A nanobody on the HTH merR-type domain of an actinomycete protein

The binder covers a mostly helical surface of its target, an HTH merR-type domain-containing protein from Actinomycetes. Oily side chains run through the middle of this surface, acidic and basic ones surround them, and a loop with a cysteine and a proline borders one side. Domains of this family typically bind DNA and regulate transcription. The binder is a nanobody of 125 residues. Every structure and every effect described here is computed, and nothing has been measured at the bench.

Target: MRTEAAKALTALTMSQVTSRAGVRPDTVRYYERIGLLPAPARTTGAHRRYDEDVIDRLRFIRGTQRLGLTLTEIGDLLSVRDTGVCPCEPAETMLERHLAEIEAEMARLGELRAELTSLLSGMSGDECADPLPGAWCPPECGPEGGGG

Starting binder: DVQLVESGGGLVQPGGSLRLSCAASGRSFSRYNYGWFRQAPGKEREFVVAIDLFGVTSDAVSLEGRFTISRDNAKNTVYLQINSLRPEDTAVYYCASTSSWGKTQKDALEKADYWGQGTLVTVSS

Co-folded model of the target and the binder:
């Protein structure tokens, strides 16, 4: 026998939201505070109640954030989602800008990699003993560095 | 102007797995949201899973994660992986597509403009 109480509990508690969306309560509260989630309804005891739409919304925030979109960009997308307007030009422009930012970061990391590679090539670790206790690095070593 | 063609349906044993495909034709595959619905004999069509243009997925809670959607933008194809098949999964499975957004992926796709012809999945008993 399905109970009438089960129907009366279709609104979700914080615990049900966090469990189903795979997020922590602090994350939900944070998104509420910054306006990515609407303020939840409250019971007579002031407990938060959420409709199930919040699960989809949390997954959207997490998924787009995983792609590297900022919370401001995600908020803009949610505003479009809330109106039901087609996500054509704004979404493409936002993704193109984000791709350009990724490409710039890859270039910067490439430069860092080259700097570290150069530093390591000045240290011939394959032919050196471990550094002495308290020393920054091993003594000069390797065929080309061993004379110096 | 999207056309959707499902394939991969057939007769399978209980406990088995099946992958359905939905080939989409038309421009701008990557800008559309896609979903799968199913309709068992004598029942209303029901939502199964969805995936949006960002790759974010949504599923019907009652299906307990046995249904997984994915998309391959290079091949203009959407997939439905069905695991642990049960006789009650017997249904015609439909691919749906929309460029519109809604408060949830389910809400947007229930009003989808584009639907495939369906592919029949039969789970023997």
């Amino acid at each position: 026998m399905r109970t009438e109480a089960a129907k009366a509990l279709t609104a979700l508690t914080m615990s049900q939201v966090t469990s189903r969306a795979g997020v922590r309560p602090d994350t939900v509260r944070y998104y509420e505070r910054i306006g990515l989630l609407p303020a939840p309804a409250r019971t007579t005891g002031a407990h938060r109640r959420y409709d199930e739409d919040v699960i989809d919304r949390l997954r959207f925030i997490r998924g787009t954030q995983r792609l590297g979109l900022t919370l401001t960009e995600i908020g803009d997308l949610l505003s479009v989602r809330d109106t039901g307007v087609c996500p054509c030009e704004p979404a493409e422009t936002m993704l193109e800008r984000h791709l350009a930012e990724i490409e710039a970061e890859m270039a910067r990391l490439g430069e860092l990699r080259a700097e570290l590679t150069s530093l390591l090539s000045g240290m011939s670790g394959d032919e050196c003993a471990d550094p002495l206790p308290g020393a920054w690095c091993p003594p000069e070593c390797g065929p080309e560095g061993g004379g110096g | 102007d999207v056309q959707l063609v499902e394939s991969g349906g057939g007769l399978v044993q209980p406990g088995g797995s099946l992958r359905l495909s939905c080939a989409a034709s038309g421009r701008s595959f990557s800008r559309y949201n896609y979903g799968w619905f199913r309709q068992a004999p004598g029942k209303e069509r029901e939502f199964v899973v969805a995936i949006d243009l960002f790759g974010v997925t949504s599923d019907a809670v009652s299906l307990e994660g046995r249904f997984t959607i994915s998309r391959d933008n290079a091949k203009n194809t959407v997939y439905l992986q069905i695991n642990s098949l049960r006789p009650e999964d017997t249904a015609v499975y439909y691919c749906a597509s929309t460029s519109s957004w809604g408060k949830t992926q389910k809400d947007a796709l229930e009003k989808a403009d584009y639907w495939g012809q369906g592919t029949l999945v039969t789970v023997s008993s």

Numbering runs sequentially along each chain. On the target, F60, T64, L67, L77 and L95 form the oily middle. D53 and D56 supply negative charge, R59 and R81 positive charge, and E92 another negative one. In the starting model, the binder's F54 sits over the oily middle and V56 lies against R59, F60 and G63. Binder R31 forms a salt bridge with E92, and binder D59 forms one with target R59. From CDR3, W101 reaches L77, V80, R81 and P87, while T104 rests on D53 and D56. This design is the first baseline.

Problem: T104, in CDR3, touches two aspartates, D53 and D56. What happens with T to R at position 104, which puts a positive charge beside them?

Solution: The predicted effect is negative, and the baseline stays. The new arginine does form modelled salt bridges with E52 and D53, and binder D107 no longer sits close to D53. These contacts look favorable, so they don't explain the result.

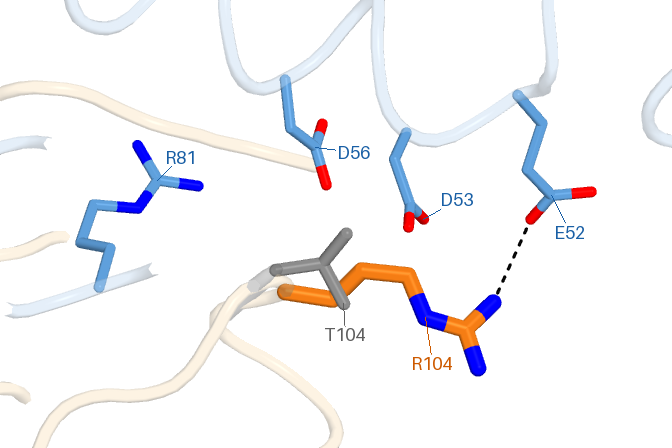
Close-up of T to R at position 104, with the old side chain in gray, the new one in orange, and target residues E52, D53, D56 and R81 in blue. Each close-up shows one of several predicted models, with close polar atoms joined by dashes; the text follows the consensus of the predictions, so the two can differ.

Problem: Next to W101, G102 uses its backbone to hydrogen-bond R81. Does G to S at position 102, a small polar side chain in place of none, disturb that?

Solution: This substitution is predicted to stabilize the complex, and S102 joins the baseline. The backbone hydrogen bond to R81 is still there. Since the listed contact is the same before and after, the gain has no visible cause in the interface.

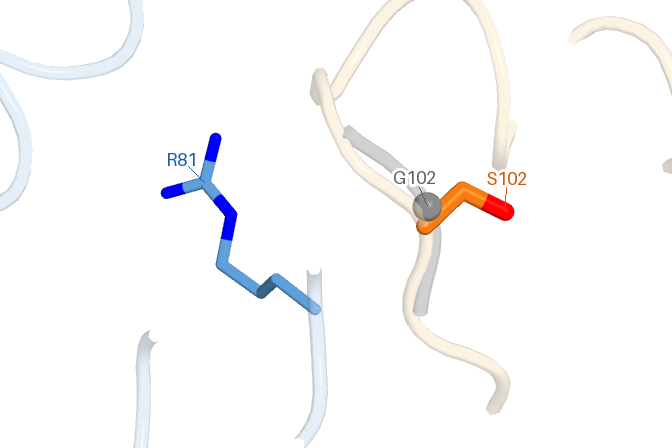
Close-up of G to S at position 102, with target residue R81.

Problem: S58, in CDR2, hydrogen-bonds to D56. Is that bond worth more than the broad aromatic ring brought by S to Y at position 58?

Solution: The predicted effect is neutral, so the baseline keeps its serine. Y58 gives up the hydrogen bond and lies against D56 and R59 instead. A plausible reading is that the larger contact area roughly pays for the lost polar contact.

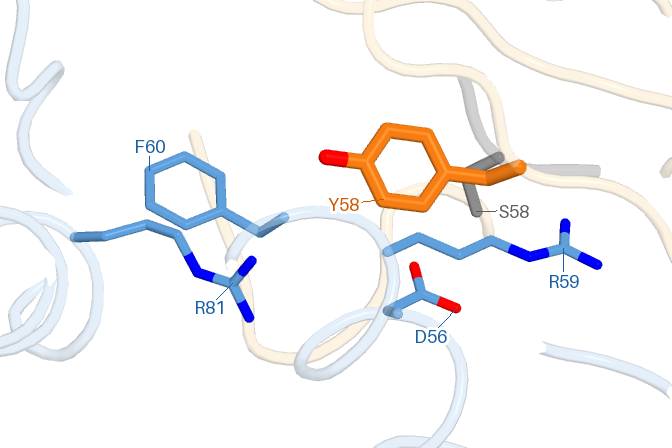
Close-up of S to Y at position 58, with target residues D56, R59, F60 and R81.

Problem: L53, also in CDR2, has no lasting contact with the target. Can L to M at position 53, one oily side chain for another, find something to touch?

Solution: Hardly any change is predicted, and the baseline is kept. M53 only grazes L95. Leucine and methionine are similar in size and oiliness, which probably accounts for the even result.

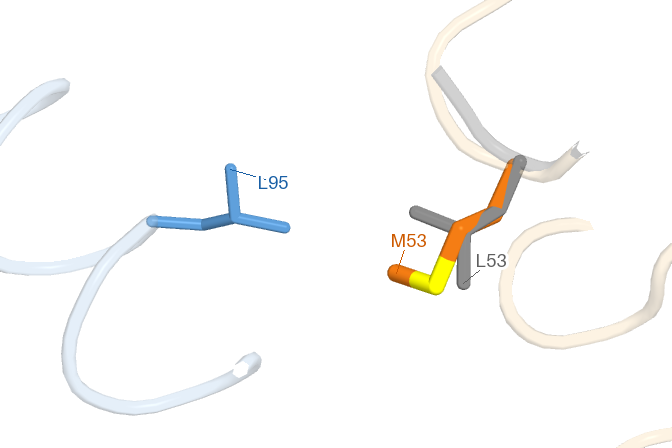
Close-up of L to M at position 53, with target residue L95.

Problem: Now two substitutions come together: L to F at position 53, where leucine touches nothing steadily, and D to R at position 59, where aspartate holds a salt bridge with target R59. How do they add up?

Solution: The pair is predicted to destabilize the complex, and the baseline remains. F53 gains contact with A91, E92 and L95, but the binder's new arginine faces the target's R59, positive against positive. That repulsion is a likely contributor, although the pair can't show how much each substitution matters.

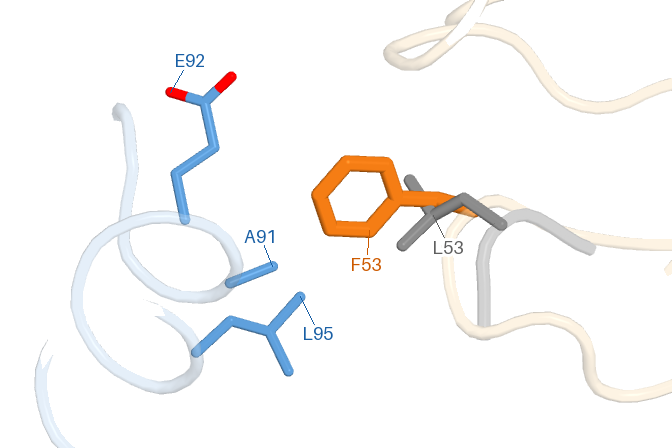
Close-up of L to F at position 53, with target residues A91, E92 and L95.

Problem: Q105, in CDR3, hydrogen-bonds D56 through its backbone. If the backbone does the work, is the side chain free to change, as in Q to M at position 105?

Solution: Apparently not, for the predicted effect is negative and Q105 stays in the baseline. The backbone bond to D56 survives, and W101 even gains contact with V80. The contacts leave the loss unexplained; an oily side chain may simply suit this polar, charged neighborhood less well.

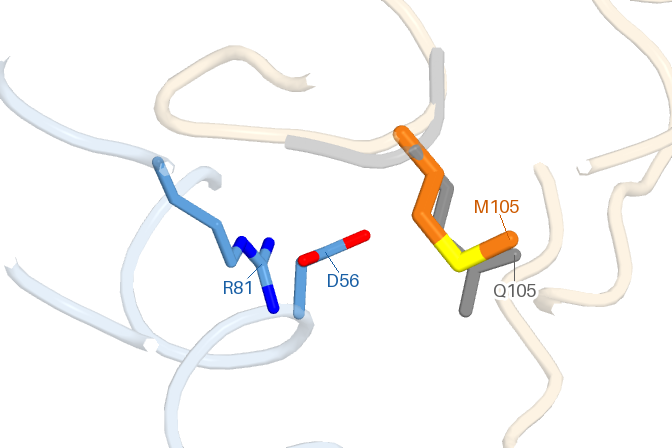
Close-up of Q to M at position 105, with target residues D56 and R81.

Problem: Consider S to Y at position 102 together with T to K at position 104. S102 bonds R81 through its backbone, and T104 rests on D53 and D56. Can a large ring and a positive charge both be accommodated?

Solution: The predicted effect is strongly negative, and the baseline is unchanged. Y102 lies against G84 in place of the bond to R81. K104 contacts D53 and forms a salt bridge with it, yet the backbone bond from Q105 to D56 disappears. The bulk of the tyrosine may push the loop out of place, but the two substitutions are not separated here.

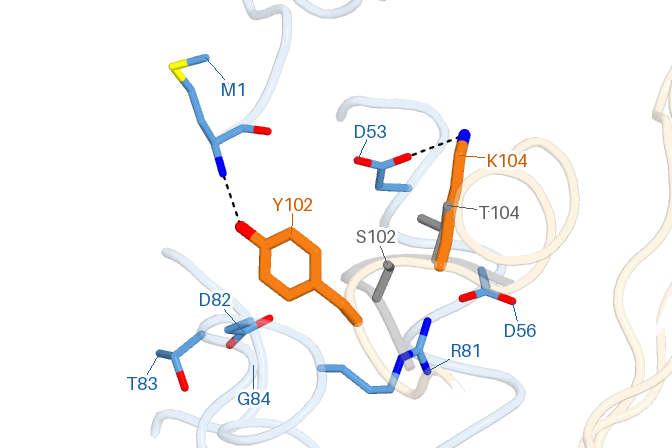
Close-up of T to K at position 104 and S to Y at position 102, with target residues M1, D53, D56, R81, D82, T83 and G84.

Problem: Return to L53, which makes no steady contact. Does it matter, then, if L to T at position 53 makes the side chain smaller and more polar?

Solution: It matters a great deal in the prediction: the variant is strongly destabilizing, and L53 is retained. The model gives no reliable placement for the complex, so no new contacts can be read. Perhaps this spot near L95 needs an oily side chain even where direct contact is weak.

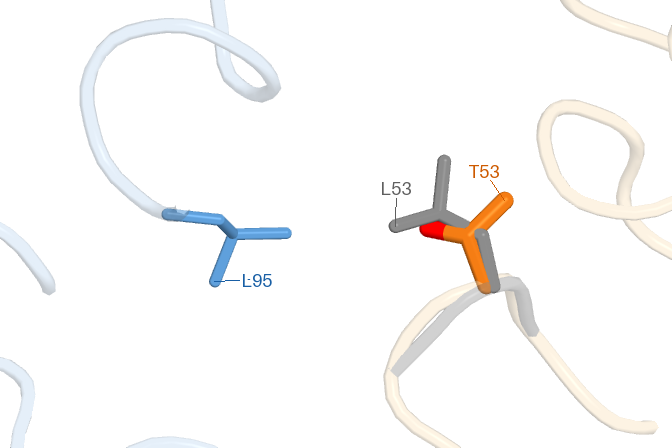
Close-up of L to T at position 53, laid onto the earlier design's pose, with target residue L95.

Problem: V56 lies against R59, F60 and G63. Would V to L at position 56, slightly larger and just as oily, fill the space better?

Solution: No, this substitution is predicted to destabilize the complex, and the baseline keeps valine. L56 still touches F60 and G63 but loses R59. The extra bulk probably fits less well here.

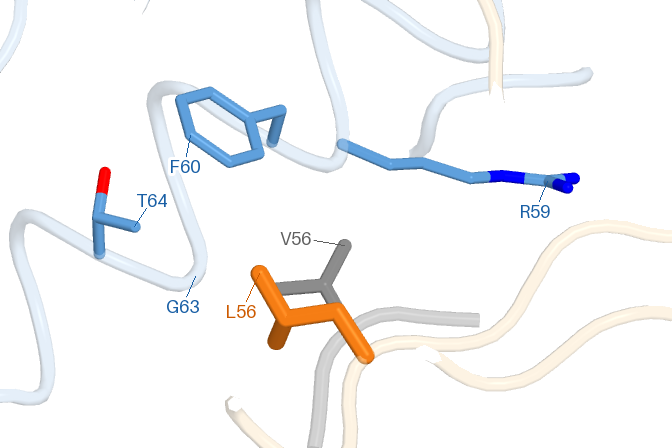
Close-up of V to L at position 56, with target residues R59, F60, G63 and T64.

Problem: Two substitutions again: R to H at position 31 and F to S at position 54. R31 contacts E92 and forms a salt bridge with it, while F54 covers F60, T64, L67, L77 and L95. What is left when both change?

Solution: Very little, by the model's account. The predicted effect is strongly negative, no dependable pose emerges, and the baseline stands. Serine is too small and polar to replace a phenylalanine over an oily surface, and histidine carries less positive charge than arginine. Either loss could be to blame.

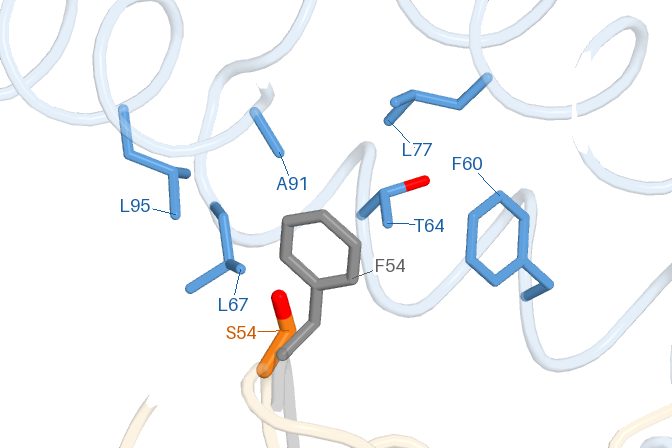
Close-up of F to S at position 54, laid onto the earlier design's pose, with target residues F60, T64, L67, L77, A91 and L95.

Problem: What does R31 contribute by itself? R to I at position 31 removes the charge that pairs with E92 and leaves an oily side chain.

Solution: The variant is predicted to destabilize the complex strongly, so R31 stays. I31 has no lasting contact with the target. W101 picks up L77 and V80, which doesn't make up the difference. Losing the charge pair with E92 is the likely reason.

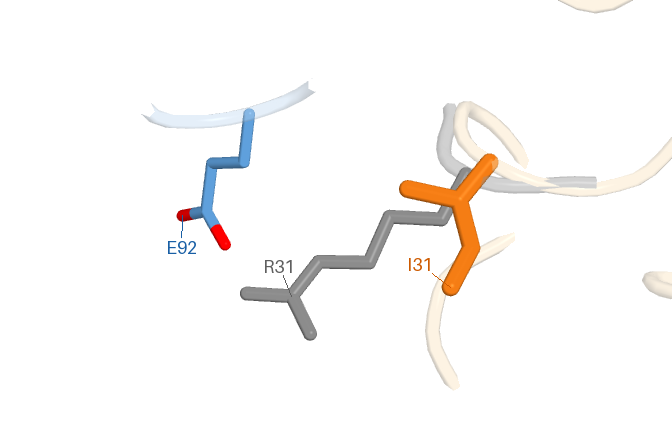
Close-up of R to I at position 31, with target residue E92.

Problem: D52, in CDR2, only brushes F60. Is it dispensable, as D to G at position 52 would test?

Solution: The predicted effect is strongly negative, and the baseline retains D52. G52 touches nothing steadily, though W101 gains L77. So slight a lost contact can't account for so large a drop; the aspartate's charge may matter in some way the contacts don't show.

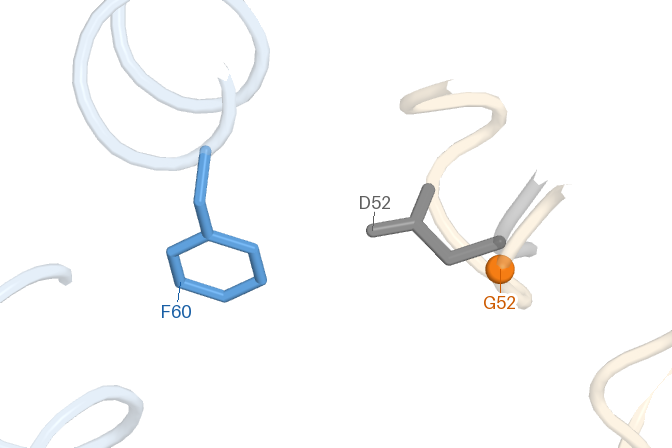
Close-up of D to G at position 52, with target residue F60.

Problem: Suppose the charge facing E92 is reversed, with R to E at position 31, while L to S at position 53 replaces a leucine that has no steady contact. What should follow?

Solution: This pair is predicted to be strongly destabilizing, and the baseline holds. No trustworthy pose is found. Glutamate would set negative against negative at E92, a likely part of the trouble, but serine at position 53 may share in it.

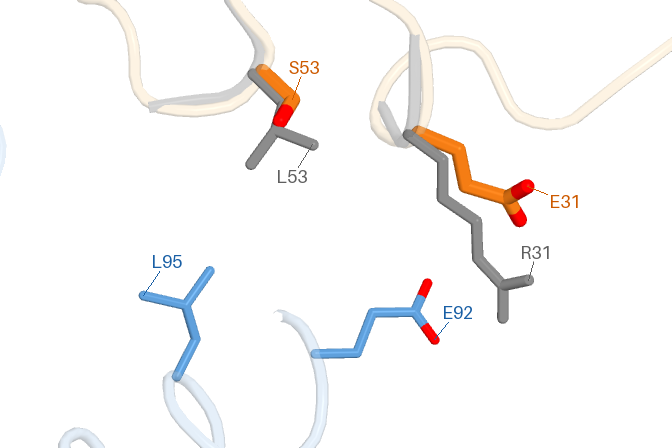
Close-up of R to E at position 31 and L to S at position 53, laid onto the earlier design's pose, with target residues E92 and L95.

Problem: Take D to T at position 52 along with D to G at position 59. The first aspartate grazes F60; the second holds the salt bridge with target R59. Can the binder give up both negative charges?

Solution: Not according to the model, which predicts a strongly negative effect and no firm placement. The baseline is kept. Glycine has no side chain with which to pair with R59, a probable cost, but the share owed to position 52 stays unknown.

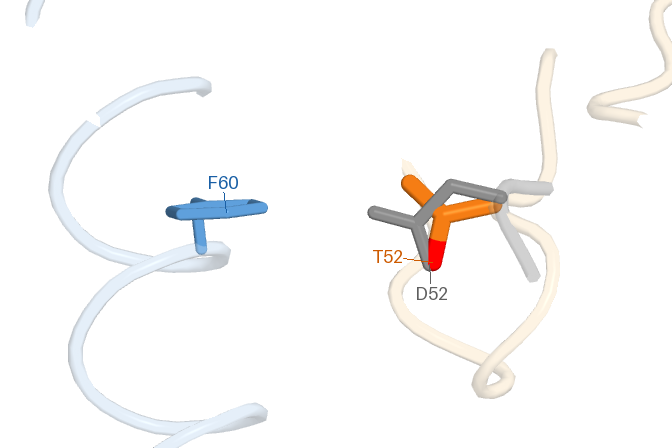
Close-up of D to T at position 52, laid onto the earlier design's pose, with target residue F60.

Problem: If isoleucine fails to replace R31 beside E92, is polarity without charge enough? R to N at position 31 asks exactly that.

Solution: Again the predicted effect is strongly negative, and arginine remains in the baseline. The model can't place this variant with any certainty. Asparagine is polar but shorter and neutral, so it probably can't stand in for the salt bridge to E92.

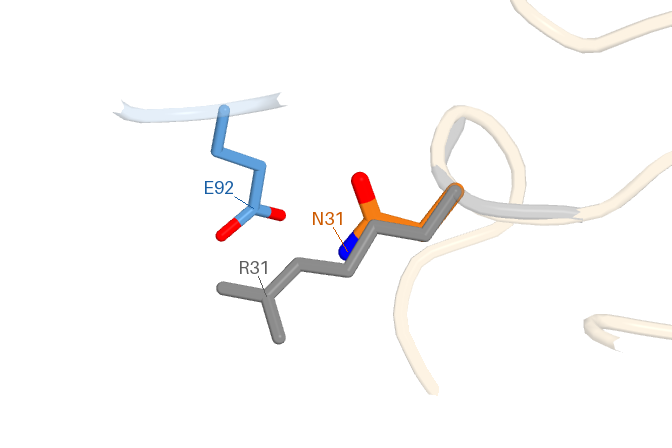
Close-up of R to N at position 31, laid onto the earlier design's pose, with target residue E92.

Problem: D52 only skims F60, an aromatic residue. Would an aromatic partner do better, with D to Y at position 52?

Solution: It is predicted to destabilize the complex strongly, and D52 is retained. With no reliable pose, there are no contacts to interpret. Like glycine, tyrosine lacks the negative charge, and it is also much larger.

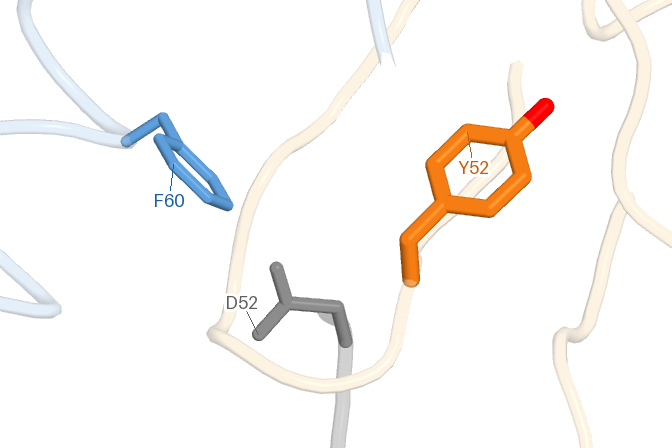
Close-up of D to Y at position 52, with target residue F60.

Problem: L to M at position 53 and S to Y at position 58 are each neutral alone. L53 has no steady contact, and S58 hydrogen-bonds to D56. What if both are made at once?

Solution: Together they are predicted to stabilize the complex, and both enter the baseline. M53 now rests on C88, as does R31, and Y58 lies against D56 and R59. F54 adds P87, and W101 gains a backbone hydrogen bond with G84, while S102 and K103 lose theirs to R81. The added oily and aromatic contact probably outweighs those losses, though why the pair succeeds where the single substitutions don't remains open.

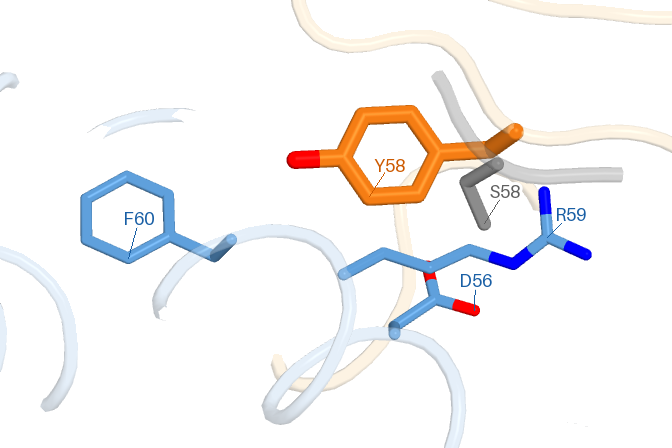
Close-up of S to Y at position 58, with target residues D56, R59 and F60.

This last variant is the best design overall, predicted to be far better than the start. It carries three substitutions: L to M at position 53, S to Y at position 58 and G to S at position 102.

Final binder: DVQLVESGGGLVQPGGSLRLSCAASGRSFSRYNYGWFRQAPGKEREFVVAIDMFGVTYDAVSLEGRFTISRDNAKNTVYLQINSLRPEDTAVYYCASTSSWSKTQKDALEKADYWGQGTLVTVSS

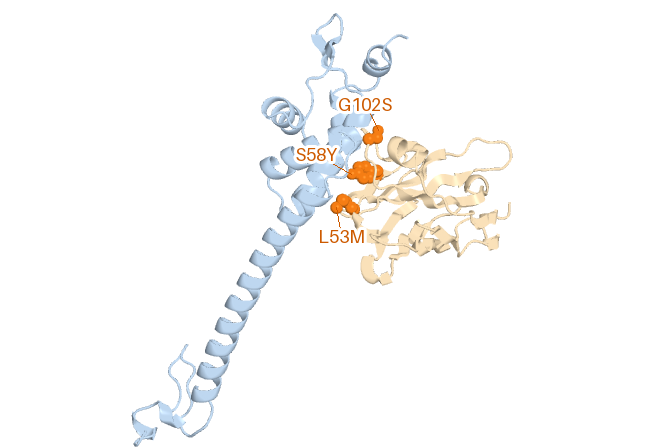
The whole final complex, with the target in pale blue, the binder in pale orange, and the side chains that differ from the start as orange spheres.

What does this target want from a binder? The predictions favor a positive arginine at position 31, facing E92; every replacement tried there is strongly negative, alone or in a pair. They favor aspartate at position 52, though its contacts don't say why. At position 59 aspartate pairs with target R59, and both replacements do badly, but only in company with other changes.

Over the oily middle, a large aromatic such as F54 looks suitable, with the caution that its one replacement is tested alongside a change at R31. Position 56 favors valine over the bulkier leucine. Position 53 accepts leucine or methionine and disfavors threonine, and methionine helps when tyrosine is at position 58. W101 covers F60, R81, G84, C86 and P87 in the final model, but no substitution tests it.

In CDR3, serine is favored over glycine at position 102, threonine over arginine at position 104, and glutamine over methionine at position 105. The things to avoid are a positive charge facing R59, a negative one facing E92, and the assumption that a residue with little contact is free to change. Nor does a new salt bridge guarantee a gain, as position 104 shows.